Engineer: The target is Peptidase M4 from Gammaproteobacteria: MAHESEKDLSSQVLDWVAQGRVLPLDSLLQRYQGRLDGRLLDLEVEQEGDRIIYELEILRQNGQVIEIKLDAATGEWLTDEGH

The starting minibinder is: SINREKVEEFLDNLPSSAGIFIDYVRELLKRGDEESLRKIAKLLILPGGNIPEYRKAIEEALSPQ

Folding the sequences together gives this model.
Amino acid sequence: MAHESEKDLSSQVLDWVAQGRVLPLDSLLQRYQGRLDGRLLDLEVEQEGDRIIYELEILRQNGQVIEIKLDAATGEWLTDEGH
Amino acid sequence: SINREKVEEFLDNLPSSAGIFIDYVRELLKRGDEESLRKIAKLLILPGGNIPEYRKAIEEALSPQ
Repeated sequence: MAHESEKDLSSQVLDWVAQGRVLPLDSLLQRYQGRLDGRLLDLEVEQEGDRIIYELEILRQNGQVIEIKLDAATGEWLTDEGH
Repeated sequence: SINREKVEEFLDNLPSSAGIFIDYVRELLKRGDEESLRKIAKLLILPGGNIPEYRKAIEEALSPQ
């Protein structure tokens, strides 16, 4: 039990989808395909309190790097308010 | 080494809606970024429940064969 408090939430996503707690990530990629234009640099899953978040880091064609947060339970595109 | 052919075969069967994802996986393969490949295999759930096949394709690509 040494140090295993890592935030490897990705291992739990299958169970959460089966339980109906989150939407499958690929369905969100399909929902937003016209808005996810650019190059995906990173993909993470985080938990903020009771909320599960899919985070995408995208390099836009203009060279700008943006962070996109999607609410995993509802699929809602969340604003990046920490910028 | 990474079994690139197996992953690319799987990627060729993905819907076009996964385009940015396909490009990302190809970049990871090009760089040999095994940690990121394993992470994304755990996260991606494809329409029709195809995530086990995607995960399997990535795991086979990362096998020493």

Analyst: All the structures and outcomes here are computed predictions, untested by experiment.

Engineer: Binder Lys42 salt-bridges target Asp8 and contacts Ser10 and Ser11, while binder Gly48 has no steady partner. How does K42M/G48R look for binding?

Analyst: Promising: predicted binding improves greatly, and both edits carry forward. The pose shifts, Met42 nestles against target Leu9, Val13 and Val45, and Arg48 salt-bridges target Asp26. Covering that hydrophobic patch may help, but neither edit is isolated.

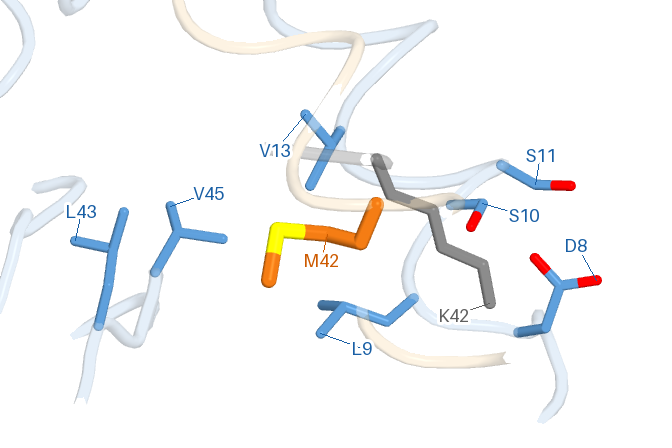
K42M, with the old side chain gray, the new one orange, and target residues including Asp8, Leu9, Val13 and Val45 blue. Dashes in these pictures mark polar contacts in a single prediction; a bond that most other predictions lack is treated as absent in the text.

Engineer: Binder Arg38 grazes target Ser10, and binder Lys39 salt-bridges target Asp42 and Glu44. I only have budget for variants that improve binding. Does R38L/K39L qualify?

Analyst: It doesn't; predicted binding falls sharply. In a shifted pose, the leucines meet target Leu9 and Leu43. Losing the partner for two acids is a plausible cause.

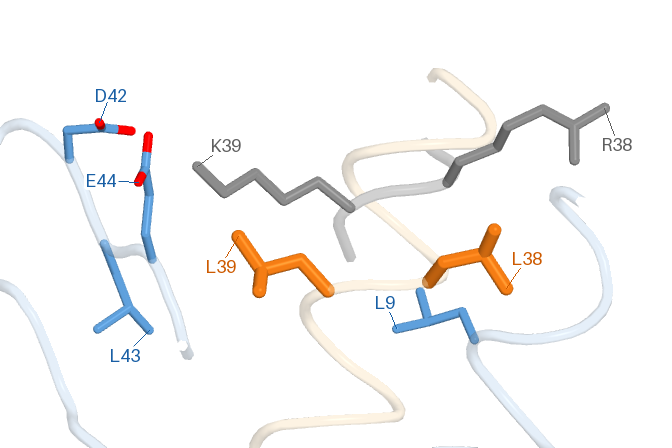
R38L/K39L beside target Leu9, Asp42, Leu43 and Glu44.

Engineer: Pro47, ending the binder's third helix, rests against target Asp26. Is P47F tighter, looser or the same?

Analyst: Tighter, as modelled, making this the best design so far. Phe47 covers target Leu25, Asp26 and Leu29 and forms a backbone hydrogen bond with Asp26. It probably benefits from a larger hydrophobic surface and the backbone NH that proline lacks.

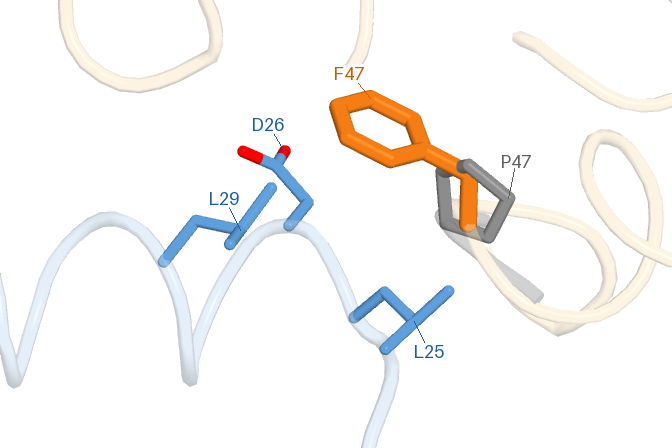
P47F beside target Leu25, Asp26 and Leu29.

Engineer: Binder loop residue Arg48 salt-bridges target Asp26. Classify R48H as affinity-enhancing, affinity-reducing or neutral.

Analyst: Neutral in the predictions, so arginine stays. Histidine only brushes target Pro24, suggesting that the salt bridge brings little net benefit.

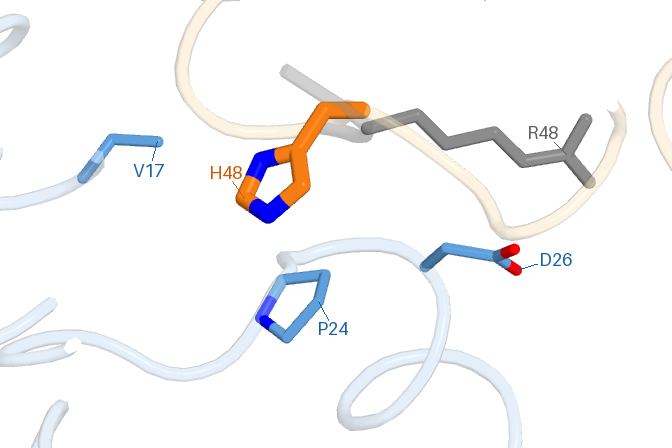
R48H with target Val17, Pro24 and Asp26.

Engineer: Does R48M, replacing that same partner of target Asp26, hurt binding?

Analyst: No, predicted binding is essentially unchanged, and the edit isn't kept. Methionine grazes target Pro24, while binder Ile51 and Tyr54 gain contacts with target Pro24 and Asp26. Again, the charge seems dispensable.

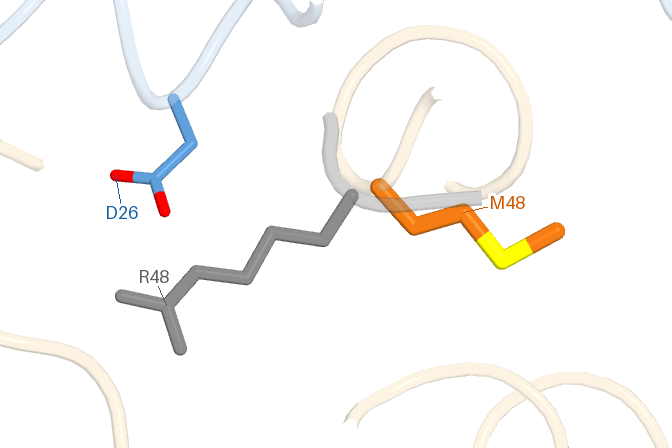
R48M with target Asp26.

Engineer: Phe21, in the binder's second helix, leans on target Leu29. How does F21V look?

Analyst: Poor; predicted binding deteriorates. Valine touches target Leu29 and Leu40, but binder Ile20 loses target Leu29, and binder Phe47 loses its backbone bond to target Asp26. The ring may brace its neighbours.

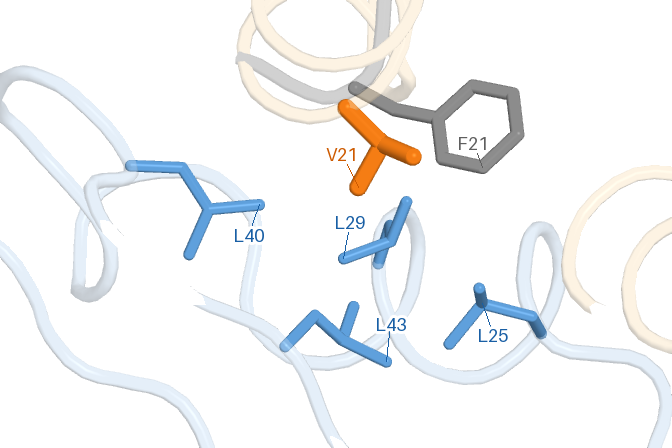
F21V among target Leu25, Leu29, Leu40 and Leu43.

Engineer: Binder Leu46 sits among target Val13, Leu25, Val45 and Tyr54, with a backbone bond to Leu25. Does L46Y earn a place in my budget?

Analyst: It doesn't; computed binding goes down. Tyrosine keeps the bond but loses the packing against target Leu25, and binder Met42 loses target Val13. A bulky, polar-tipped ring probably fits this hydrophobic pocket less well.

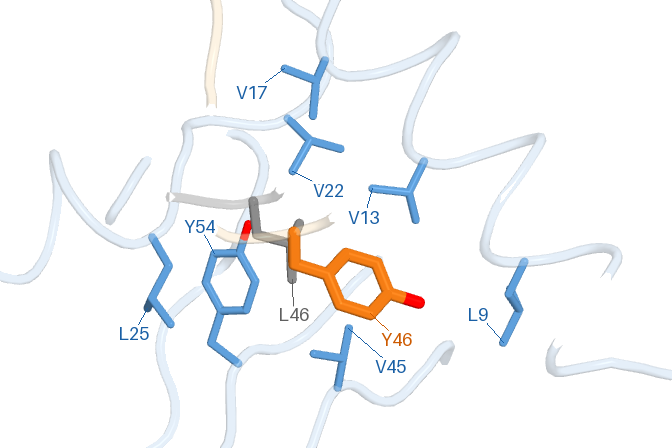
L46Y among target Val13, Leu25, Val45 and Tyr54.

Engineer: Binder Ile20 lies against target Leu29 and Leu40. Your verdict on I20M: tighter, looser or the same?

Analyst: Looser, by prediction. Methionine keeps target Leu40 and reaches Leu36 and Ile58, but gives up Leu29. Isoleucine's compact, branched shape may suit this patch better than a flexible chain.

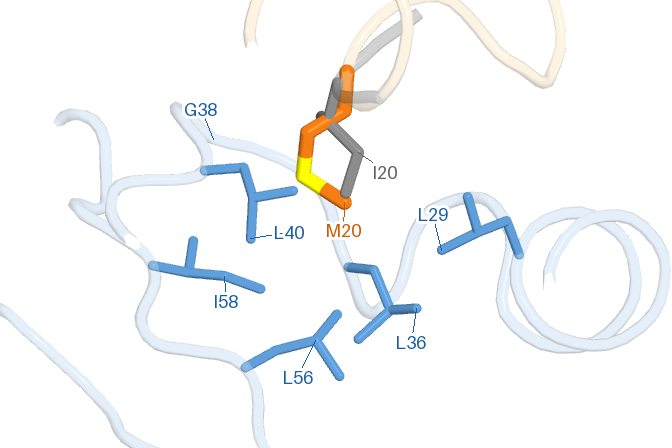
I20M with target Leu29, Leu36, Leu40 and Ile58.

Engineer: Binder Leu43 meets the target's own Leu43, and binder Phe47 covers target Leu25, Asp26 and Leu29. How would you classify L43Q/F47L?

Analyst: Strongly affinity-reducing in the predictions. The variant can't be placed reliably, so its contacts are unknown. Adding polarity and removing a ring might erode the hydrophobic interface, but the two effects can't be separated.

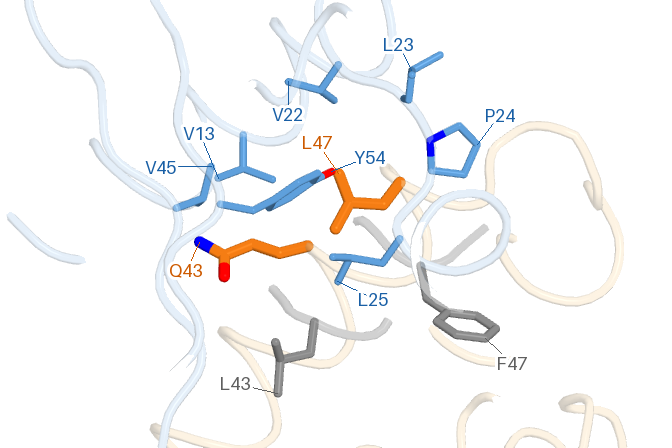
L43Q/F47L laid onto the earlier design's pose, near target Val13, Leu25, Val45 and Tyr54.

Engineer: Back to binder Leu46, amid target Val13, Leu25, Val45 and Tyr54. Does L46F hurt?

Analyst: Yes, it hurts predicted binding. Phenylalanine keeps those partners and adds target Val22, but binder Met42 loses target Leu9. Both aromatic replacements fare worse, which points to size or shape beyond tyrosine's hydroxyl.

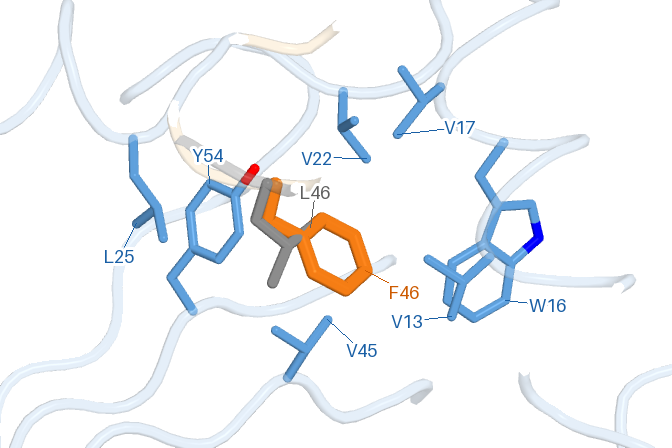
L46F among target Val13, Val22, Leu25, Val45 and Tyr54.

Engineer: Binder Ile45 touches target Leu14 and Val17, while binder Phe47 spans target Leu25, Asp26 and Leu29. How does I45M/F47D look?

Analyst: Very poor; predicted binding drops steeply. Met45 retains only target Leu14. Asp47 loses both of the ring's leucine partners and sits close to target Asp26. Charge repulsion and lost packing probably both contribute.

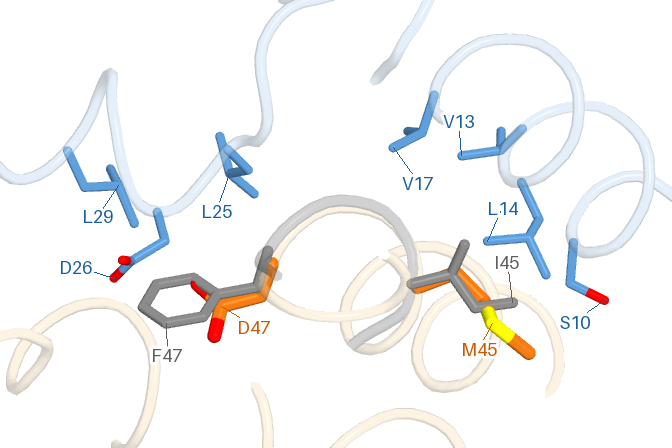
I45M/F47D with target Leu14, Val17, Leu25, Asp26 and Leu29.

Engineer: I20G replaces the binder side chain touching target Leu29 and Leu40. Does it qualify for my budget?

Analyst: It doesn't; expected binding is far weaker. Glycine hardly reaches target Leu40. It likely leaves the hydrophobic patch uncovered and may also destabilize the binder's helix.

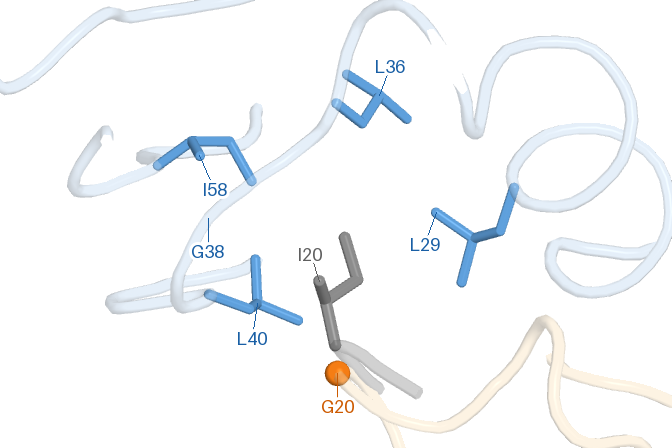
I20G with target Leu29, Leu36 and Leu40.

Engineer: Binder Tyr24 lies along target Leu40, Leu41 and Asp42, hydrogen-bonding to Asp42 and the target's Leu43 backbone. Is Y24W tighter, looser or the same?

Analyst: Looser, as computed. Tryptophan keeps the packing along this strand but loses both hydrogen bonds, suggesting that tyrosine's hydroxyl matters.

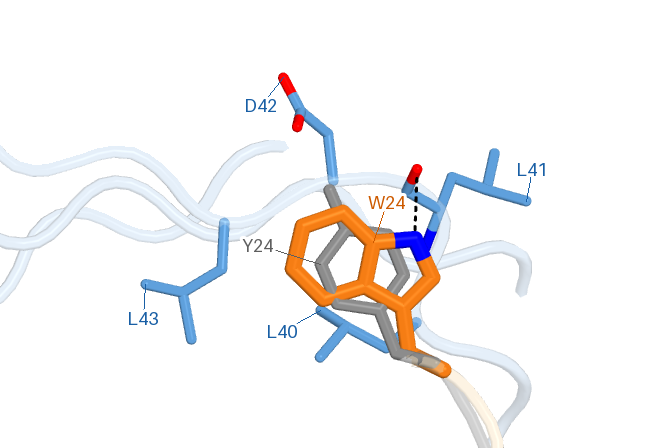
Y24W beside target Leu40, Leu41, Asp42 and Leu43.

Engineer: Binder Phe21 touches target Leu29, and binder Tyr24 holds that same strand. Which affinity class does F21I/Y24V fall in?

Analyst: Affinity-reducing, by a large predicted margin. Ile21 touches target Leu25 and Leu29, but Val24 keeps only target Leu40, and binder Lys39 loses its bond to the target's Leu43 backbone. Reduced contact with the strand may be responsible, though either edit could contribute.

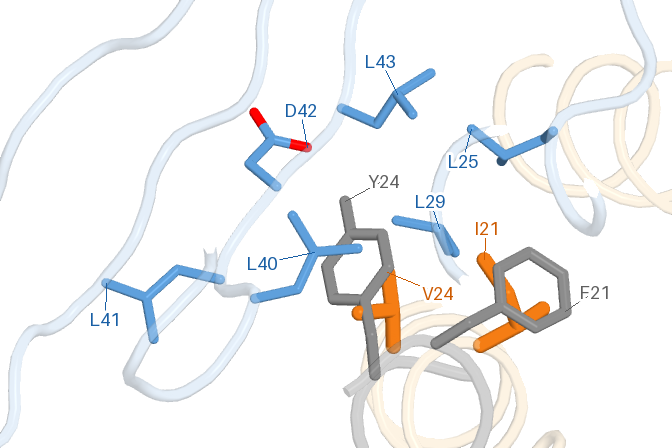
F21I/Y24V with target Leu25, Leu29, Leu40 and Asp42.

Engineer: Binder Arg48 still salt-bridges target Asp26. Does R48G, restoring the starting residue, hurt binding?

Analyst: No, it greatly helps predicted binding, giving the best design so far. Glycine only skims target Pro24, while binder Ile51 and Tyr54 settle against target Pro24 and Asp26. The neutral methionine variant gains similar contacts, so these alone don't explain it. Glycine's backbone freedom may suit the turn out of the helix better than arginine, histidine or methionine does.

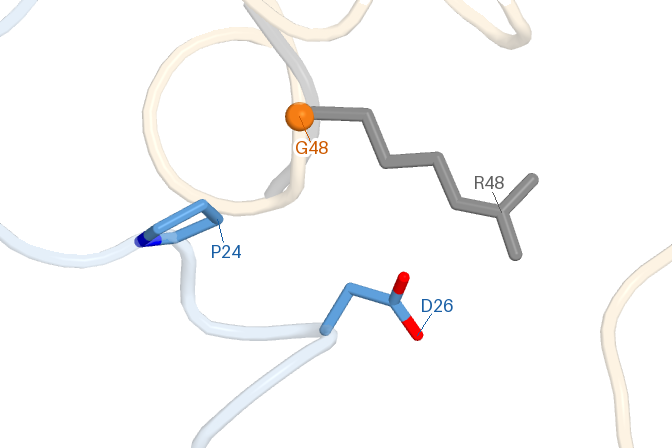
R48G with target Pro24 and Asp26.

Engineer: Binder Met42 now touches target Leu9 and Val13, and binder Phe47 covers target Leu25, Asp26 and Leu29. How does M42I/F47Y look?

Analyst: Unremarkable, with predicted binding about the same, so neither edit is kept. Both residues preserve those contacts, and Tyr47 adds a hydrogen bond to target Asp26. Similar packing probably explains the tie, though opposing effects could cancel.

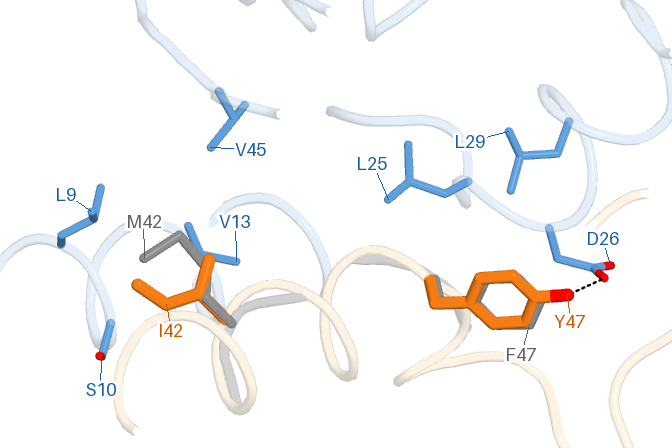
M42I/F47Y with target Leu9, Val13, Leu25, Asp26 and Leu29.

Engineer: Which design is best overall?

Analyst: The one carrying K42M/P47F, with Gly48 restored. It has a confidently modelled interface and is predicted to bind far better than the start: SINREKVEEFLDNLPSSAGIFIDYVRELLKRGDEESLRKIAMLLILFGGNIPEYRKAIEEALSPQ

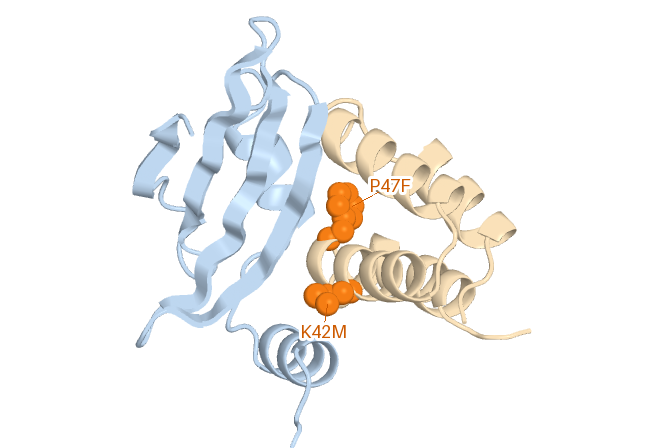
The whole final complex, with the target pale blue, the binder pale orange and the K42M/P47F side chains as orange spheres.

Engineer: What does this target want from a binder?

Analyst: The predictions favor well-fitted hydrophobic side chains flanked by polar anchors. On the binder's third helix, that means Met42 against target Leu9 and Val13, nonpolar residues at 43 and 45, leucine in the pocket at 46, and an aromatic ring at 47, whose backbone bonds to target Leu25 and Asp26. On its second helix, Ile20 and Phe21 cover the patch around target Leu29. Binder Tyr24 and Lys39 anchor the target strand bearing Asp42 and Glu44, and glycine is favored at binder position 48.

In the binder, the predictions disfavor rings at 46, methionine or glycine at 20, valine at 21 and losing the tyrosine at 24. Paired edits also caution, less directly, against removing the charge at 39, making 43 polar or placing an acid beside target Asp26.